Interviewer: A phenylalanine on one helix of our target, an acetyltransferase from Xanthomonadales, faces an 85-residue minibinder.

The target is: MRIAWLRDHPWHVDALAAAHVEAFGALIPDWTVQQAVQELRSHTRARAIPTTLLALDEAGDWLGSVSLLQEDHQRIRQYSPWLASLYVRPQARGRGVGAALVARCVAEAAALGVRRLHLYCTAALAGYYAVLGWREHAQVALGPLQVQVMAIECAETV

The starting binder is: SESLAEEIIALLRRAVETGAWDDRRLLQAMITQAYVVIDEAEEAARRSKDREERERAEREVQKFFEELQELQREAQRKRREARQR

This is the structural model for those sequences.
């Protein structure tokens, strides 16, 4: 397994977009595959945020993805940038792909000059991200729900 | 763990009950966390030497998927009802 930029493997955009809509879209009826394609294509325009990373197998088939975004939820603009849209294909689950994508997303953010990277999750998952080096940063109400913002200090790669 | 999955399902159920299905980023983020829980449970199952432990982990994953599917059907039903008003 290796992790690469979607920008360098743009032929995966359509399949990845379809997988995102299938995985996340049942509760989000107005989100279409065409919209997901357009969003992911915008992540291939430069080596800068926004971007998407892929986990690839030895044959070059994709296993999972994660995105690095300048903004995520419009009600949490005081923190930026963000790790978002972590996805691991069902066939690739249970093999550490998700943790590898998170770690590489932090490293790529550091290489782009980011000092602090954010994500938001449930309070129950704060411990999972803490094992990966993230710390509790803030709790925010988003409508009827309370979310935990996590942050990590990015180290430069040499 | 069961408590991680239960909390995520409870948050998604609350979103469905309050009609928050138009907040794509929030829903996608919460469903992403559900898949993190599933991925961790499957990894723990792969590392276990105990067959019963692996089978329990697999049943927990299946139960979680069934609950998520039920919420999806409920959200679709509620959305159809809202459009008919």
């Amino acid at each position: 397994m290796r992790i690469a930029w979607l920008r360098d493997h743009p032929w995966h955009v359509d399949a990845l977009a379809a997988a995102h809509v299938e995985a996340f879209g049942a509760l989000i009826p107005d989100w279409t595959v065409q919209q997901a394609v357009q969003e992911l294509r915008s992540h291939t325009r430069a080596r800068a945020i926004p971007t998407t990373l892929l986990a690839l197998d030895e044959a070059g088939d994709w296993l999972g993805s994660v995105s690095l975004l300048q903004e995520d939820h419009q009600r949490i603009r005081q923190y930026s940038p963000w790790l978002a849209s972590l996805y691991v294909r069902p066939q690739a689950r249970g093999r550490g792909v998700g943790a590898a994508l998170v770690a590489r997303c932090v490293a790529e953010a550091a290489a782009l000059g980011v000092r602090r990277l954010h994500l938001y999750c449930t309070a129950a998952l704060a411990g999972y991200y803490a094992v990966l080096g993230w710390r509790e940063h803030a709790q925010v109400a988003l409508g009827p729900l309370q979310v935990q913002v996590m942050a990590i200090e990015c180290a430069e790669t040499v | 763990s069961e408590s991680l999955a239960e909390e995520i399902i409870a948050l998604l159920r609350r979103a469905v009950e309050t009609g928050a299905w138009d907040d794509r980023r929030l829903l996608q983020a919460m469903i992403t966390q559900a898949y993190v829980v599933i991925d961790e449970a499957e990894e723990a199952a792969r590392r276990s030497k105990d067959r019963e432990e692996r089978e329990r982990a697999e049943r927990e994953v299946q139960k979680f998927f069934e609950e998520l599917q039920e919420l999806q059907r409920e959200a679709q039903r509620k959305r159809r009802e809202a459009r008919q008003r």

What are we judging mutants by?

Designer: Every structure and outcome here is computed, not measured. Each mutant is compared with the working design, the best so far, and only the binder is mutated.

Interviewer: Take threonine in place of both Asp23 and Arg25. Both touch target His73, and Arg25 forms a salt bridge with target Asp72. Say whether that raises binding.

Designer: It doesn't; predicted binding falls. Thr25 reaches target Glu71 and Trp82, but that probably cannot repay the lost salt bridge and Asp23's hydrogen bond to His73.

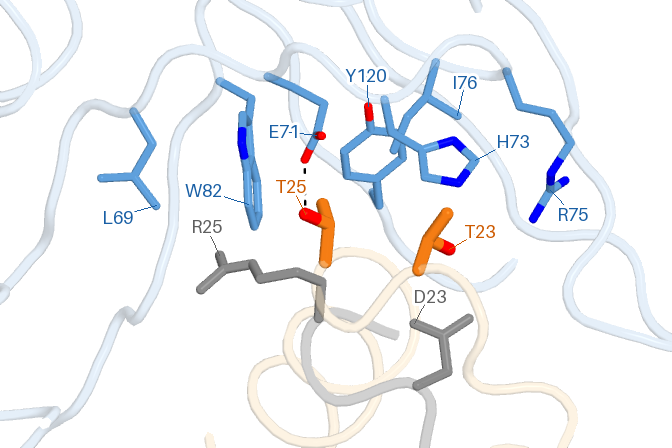
Threonines in place of Asp23 and Arg25, old side chains gray and new orange, with target Glu71, His73 and Trp82 in blue. Throughout, dashed lines are the polar contacts of just the one model drawn; a bond that most other predictions lack is treated as absent in the text.

Interviewer: Serine in place of Val16 and glycine in place of Leu71, which both graze target Leu27: is the binder stickier?

Designer: No, far less sticky in the prediction. Ser16 hydrogen-bonds to that leucine's backbone, but the binder shifts and its first helix loses contacts. Removing two hydrophobic side chains may loosen the fold.

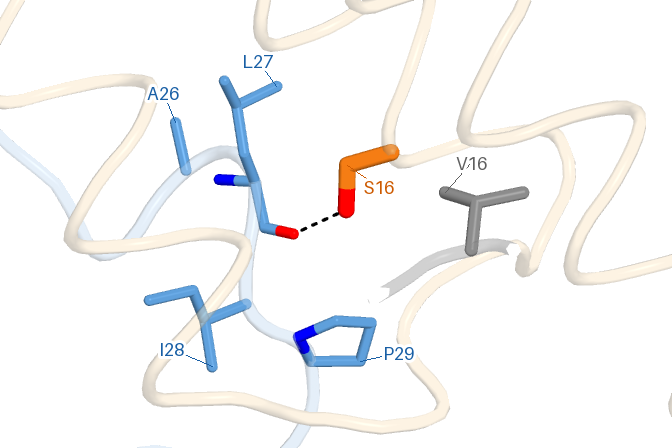
Serine in place of Val16 near target Leu27, with the old binder laid onto the new pose.

Interviewer: Next, lysine in place of both Arg24 and Gln28, and asparagine in place of Tyr35. Arg24 pairs with target Glu39, Gln28 bonds to target Ser85, and Tyr35 lies against target Ala23, Phe24 and Arg93. What is the expected effect?

Designer: Binding is expected to diminish sharply. Lys28 keeps the Ser85 bond, but Lys24 loses the salt bridge, and Asn35 offers only a hydrogen bond to Arg93. Either loss could contribute.

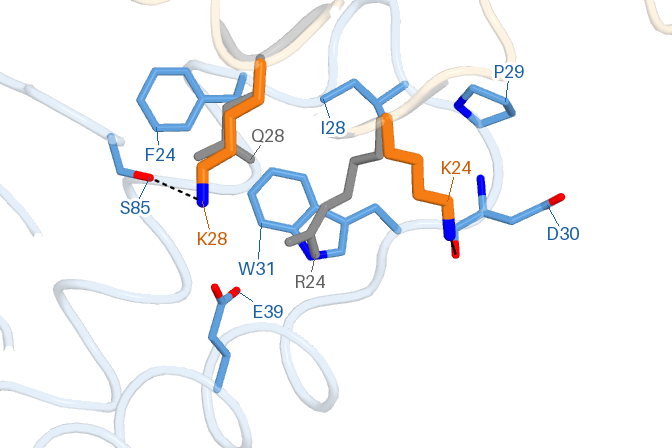
Lysines in place of Arg24 and Gln28, near target Phe24, Trp31, Glu39 and Ser85.

Interviewer: Consider tyrosine in place of Ala20, a loop residue with no lasting contact, and leucine in place of Glu40, which rests on target Tyr128. Is it a better binder?

Designer: Yes, it is predicted to be, and this becomes the working design. Tyr20 reaches target Gly143 and Pro144, Leu40 stays on Tyr128, and binder Glu7 gains a hydrogen bond to target Thr122. Added nonpolar contact plausibly helps, though neither mutation can be credited alone.

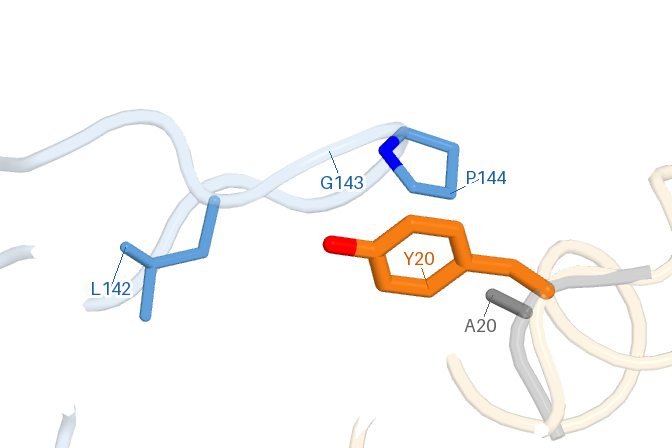
Tyrosine in place of Ala20, beside target Leu142, Gly143 and Pro144.

Interviewer: Now lysine in place of Gln28, glutamine in place of Thr32 and valine in place of Ile38. The originals touch target Ser85, Leu86 and Arg93, respectively. Before I order it, does binding suffer?

Designer: No, it is predicted to improve, so all three join the working design. Lys28 holds Ser85, Val38 only brushes Arg93, and Gln32 spans target Phe24, Ser85 and Leu86. That wider reach may outweigh binder Arg24 losing its salt bridge, but the mutations aren't separated.

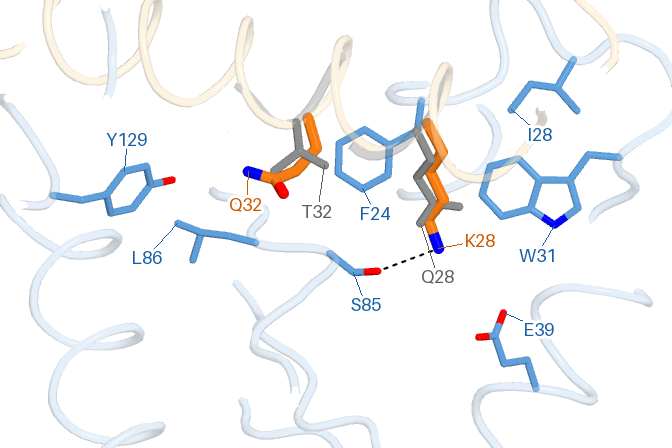
Lysine in place of Gln28 and glutamine in place of Thr32, near target Phe24, Ser85 and Leu86.

Interviewer: Try leucine in place of Ile8, which skims target Thr122, and lysine in place of Arg25, the partner of target Asp72. Say whether binding rises.

Designer: It doesn't; modelled binding drops. Leu8 settles against Thr122 and Lys25 keeps the salt bridge. Binder Arg46 loses a hydrogen bond, but the contacts don't clearly explain the result.

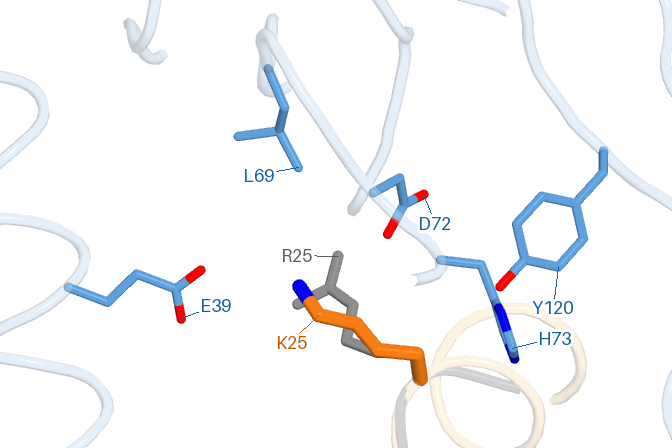
Lysine in place of Arg25, near target Asp72, His73 and Tyr120.

Interviewer: Take methionine in place of Ile31, glutamate in place of Gln33 and alanine in place of Gln72. Ile31 touches target Phe24 and Leu27, Gln33 hydrogen-bonds to target Tyr120 and Tyr129, and Gln72 to target Ala26. Stickier?

Designer: No, less sticky, as modelled. Met31 loses Leu27, Ala72 loses the hydrogen bond, and Glu33 bonds to target Thr122 instead. Any of these could matter.

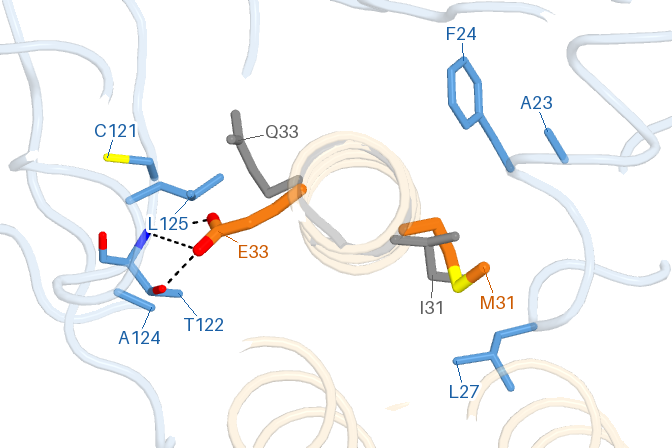
Methionine in place of Ile31 and glutamate in place of Gln33, near target Phe24, Leu27 and Thr122.

Interviewer: What is the expected effect of just methionine in place of Ile31 and glutamate in place of Gln33, starting from those same contacts?

Designer: They are expected to diminish binding even with Gln72 intact. Met31 again loses target Leu27, and Glu33 bonds to target Thr122 while binder Glu7 lets go of it. Glutamate lacks glutamine's amide donor, which probably costs the bond to target Tyr120's backbone.

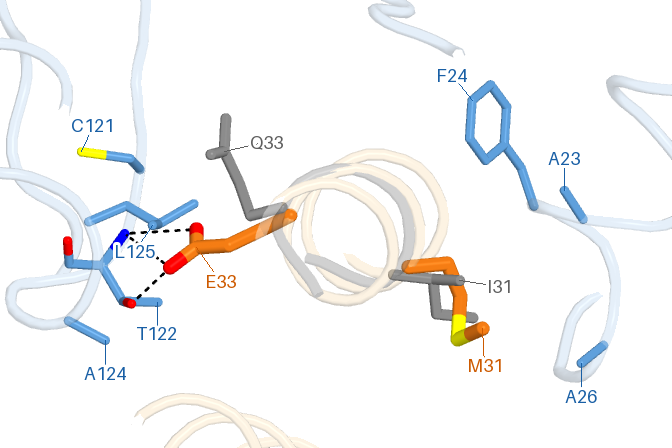
Methionine in place of Ile31 and glutamate in place of Gln33, near target Phe24, Cys121 and Thr122.

Interviewer: Next, glutamate in place of both Leu4 and Asp23, and tyrosine in place of Leu26. Leu4 touches target Ala124, Asp23 bonds to target His73, and Leu26 meets target Leu142 and Leu145. A better binder?

Designer: No, a much worse one by prediction. Glu4 stays on Ala124 and Tyr26 adds target Val147, but Glu23 hardly reaches His73. Binder Arg25 and Lys28 also lose hydrogen bonds, suggesting the start of the second helix sits less well.

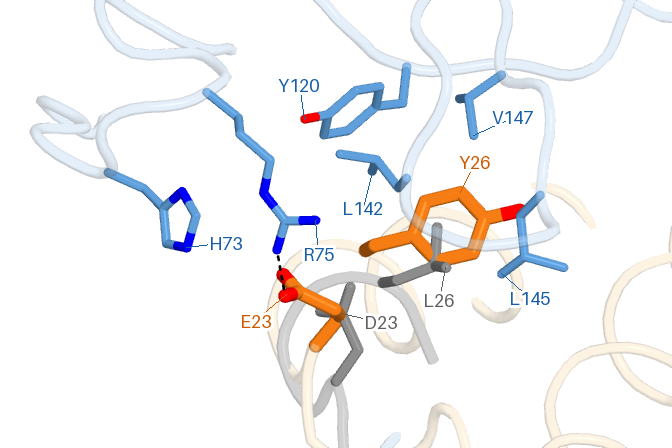
Glutamate in place of Asp23 and tyrosine in place of Leu26, near target His73, Leu142 and Val147.

Interviewer: Consider leucine in place of Glu7, isoleucine in place of Val37 and asparagine in place of Gln76. Glu7 bonds to target Thr122, Val37 touches target Leu125, and Gln76 has no stable partner. Does this hurt binding?

Designer: Yes, predicted binding suffers. Ile37 keeps Leu125 and Asn76 grazes target Pro29, while Leu7 loses hold of the target. The missing hydrogen bond is a likely contributor.

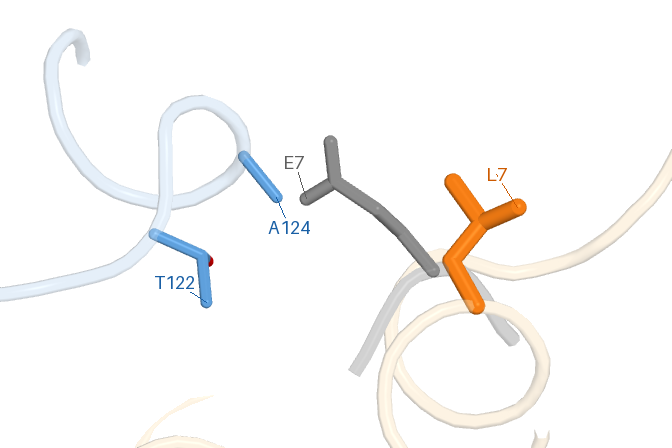
Leucine in place of Glu7, near target Thr122 and Ala124.

Interviewer: Now lysine in place of Leu4, proline in place of Val36 and asparagine in place of Asp39. Leu4 touches target Ala124, Val36 meets target Tyr128, and Asp39 bonds to target Gly94's backbone. Say whether that raises binding.

Designer: It doesn't; computed binding falls steeply. Lys4 moves to target Leu125, Pro36 leaves Tyr128 for target Leu86, and Asn39 loses the backbone bond. Proline probably also distorts the binder's second helix.

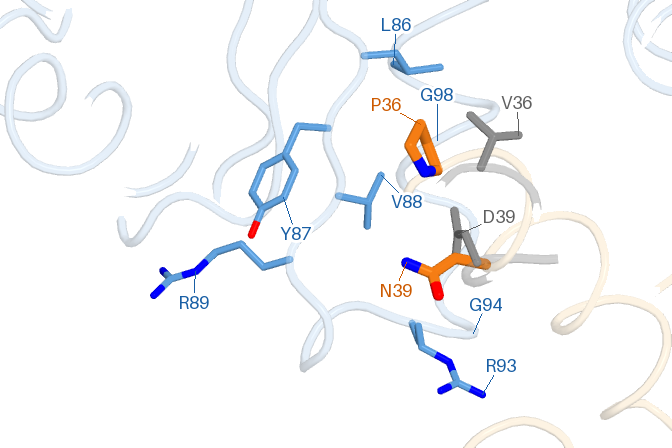
Proline in place of Val36 and asparagine in place of Asp39, near target Leu86, Arg93 and Gly94.

Interviewer: Try aspartate in place of Leu11, which touches target Leu145, and glutamate in place of Gln33, the partner of target Tyr120 and Tyr129. Any stickier?

Designer: No, it is predicted to be less sticky. Glu33 again turns to target Thr122. Asp11 remains against Leu145, where a charge probably suits the greasy surface poorly.

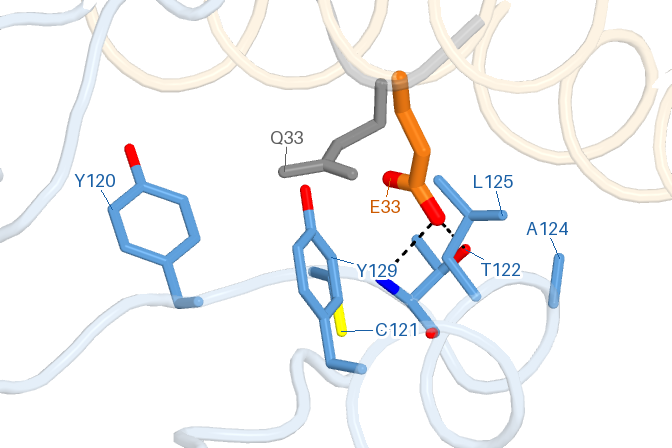
Glutamate in place of Gln33, near target Tyr120, Thr122 and Tyr129.

Interviewer: What should I expect from lysine in place of Arg24, now resting on target Ile28 and Trp31, with asparagine in place of Tyr35, which covers target Ala23, Phe24 and Arg93?

Designer: Expect greatly diminished binding. Lys24 trades Trp31 for target Pro29. Asn35 touches Phe24 and bonds to Arg93, but loses tyrosine's hydrogen bond to Ala23's backbone. Both mutants with this pair fare badly, perhaps because smaller side chains cover less surface, though neither mutation is isolated.

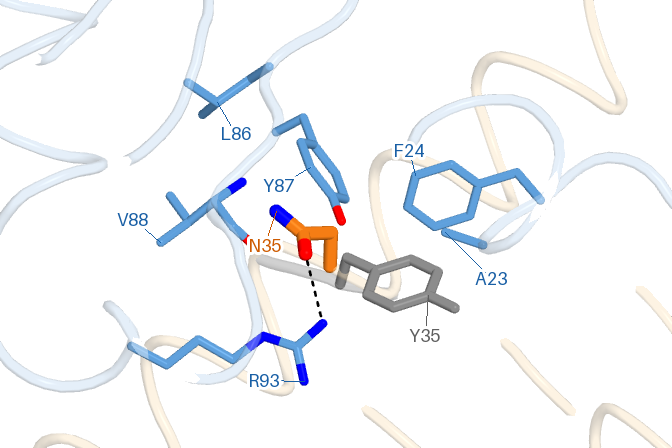
Asparagine in place of Tyr35, near target Ala23, Phe24 and Arg93.

Interviewer: Take tyrosine in place of Leu26, against target Leu142 and Leu145, and lysine in place of Arg79, which bonds to target Leu27's backbone. Does that make a better binder?

Designer: No, a worse one in the model. Tyr26 exchanges Leu142 for target Val147, and Lys79 swaps the backbone bond for a salt bridge with target Asp30. The ring may fit this hydrophobic patch less well than leucine.

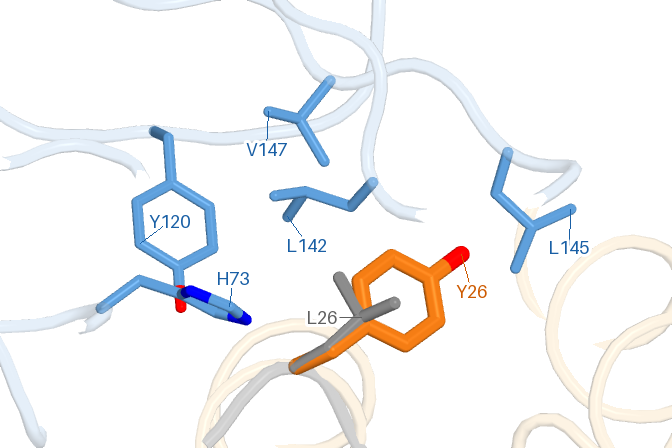
Tyrosine in place of Leu26, near target Leu142, Leu145 and Val147.

Interviewer: Consider arginine in place of Glu7, the partner of target Thr122, and alanine in place of Val36, which leans on target Tyr128. Does that hurt?

Designer: Yes, predicted binding suffers badly. Arg7 loses the hydrogen bond, and Ala36 scarcely reaches Tyr128. Both losses probably count.

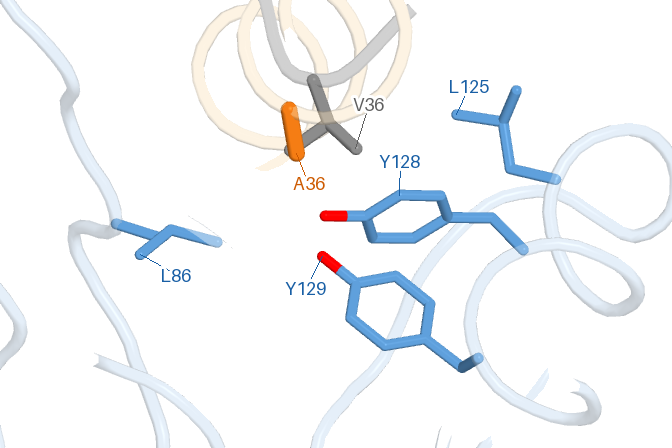
Alanine in place of Val36, near target Leu86, Tyr128 and Tyr129.

Interviewer: Which design is best overall?

Designer: The working design carrying Tyr20, Lys28, Gln32, Val38 and Leu40. It is predicted to bind better than the start, with a confidently modelled interface.

Its sequence is: SESLAEEIIALLRRAVETGYWDDRRLLKAMIQQAYVVVDLAEEAARRSKDREERERAEREVQKFFEELQELQREAQRKRREARQR

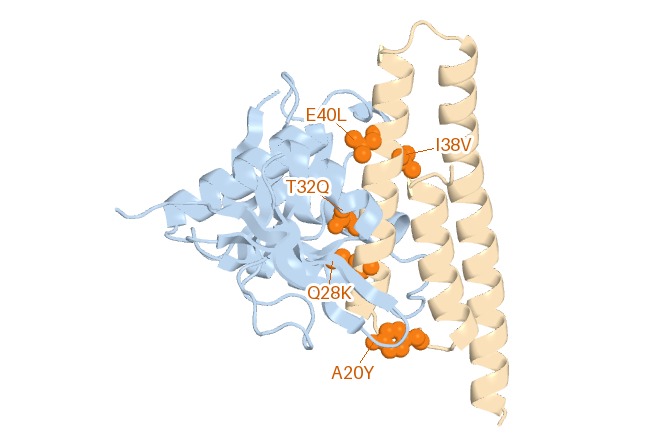
The final complex, target pale blue and binder pale orange, with side chains that differ from the start as orange spheres.

Interviewer: So what does this target want from a binder?

Designer: The mutations come in groups, so single-position lessons are inferences. Along the binder's second helix, which carries most of the interface, the predictions favor aliphatic side chains on hydrophobic patches: Leu26 on target Leu142 and Leu145, Ile31 on target Phe24 and Leu27, and Val36 and Leu40 on target Tyr128. They also favor aromatic reach, with Tyr35 beside target Phe24 and Tyr20 on the loop around target Pro144.

The favored polar residues have specific partners: Glu7 with target Thr122, Asp23 with target His73, Arg25 with target Asp72, Lys28 and Gln32 around target Ser85, Gln33 with target Tyr120 and Tyr129, and Asp39 with target Gly94.

The predictions disfavor mutants that put acids at binder positions 11 or 33, shrink Tyr35 or Val36, enlarge Leu26, or bring proline or glycine into the helices. Even swaps that keep the charge deserve caution.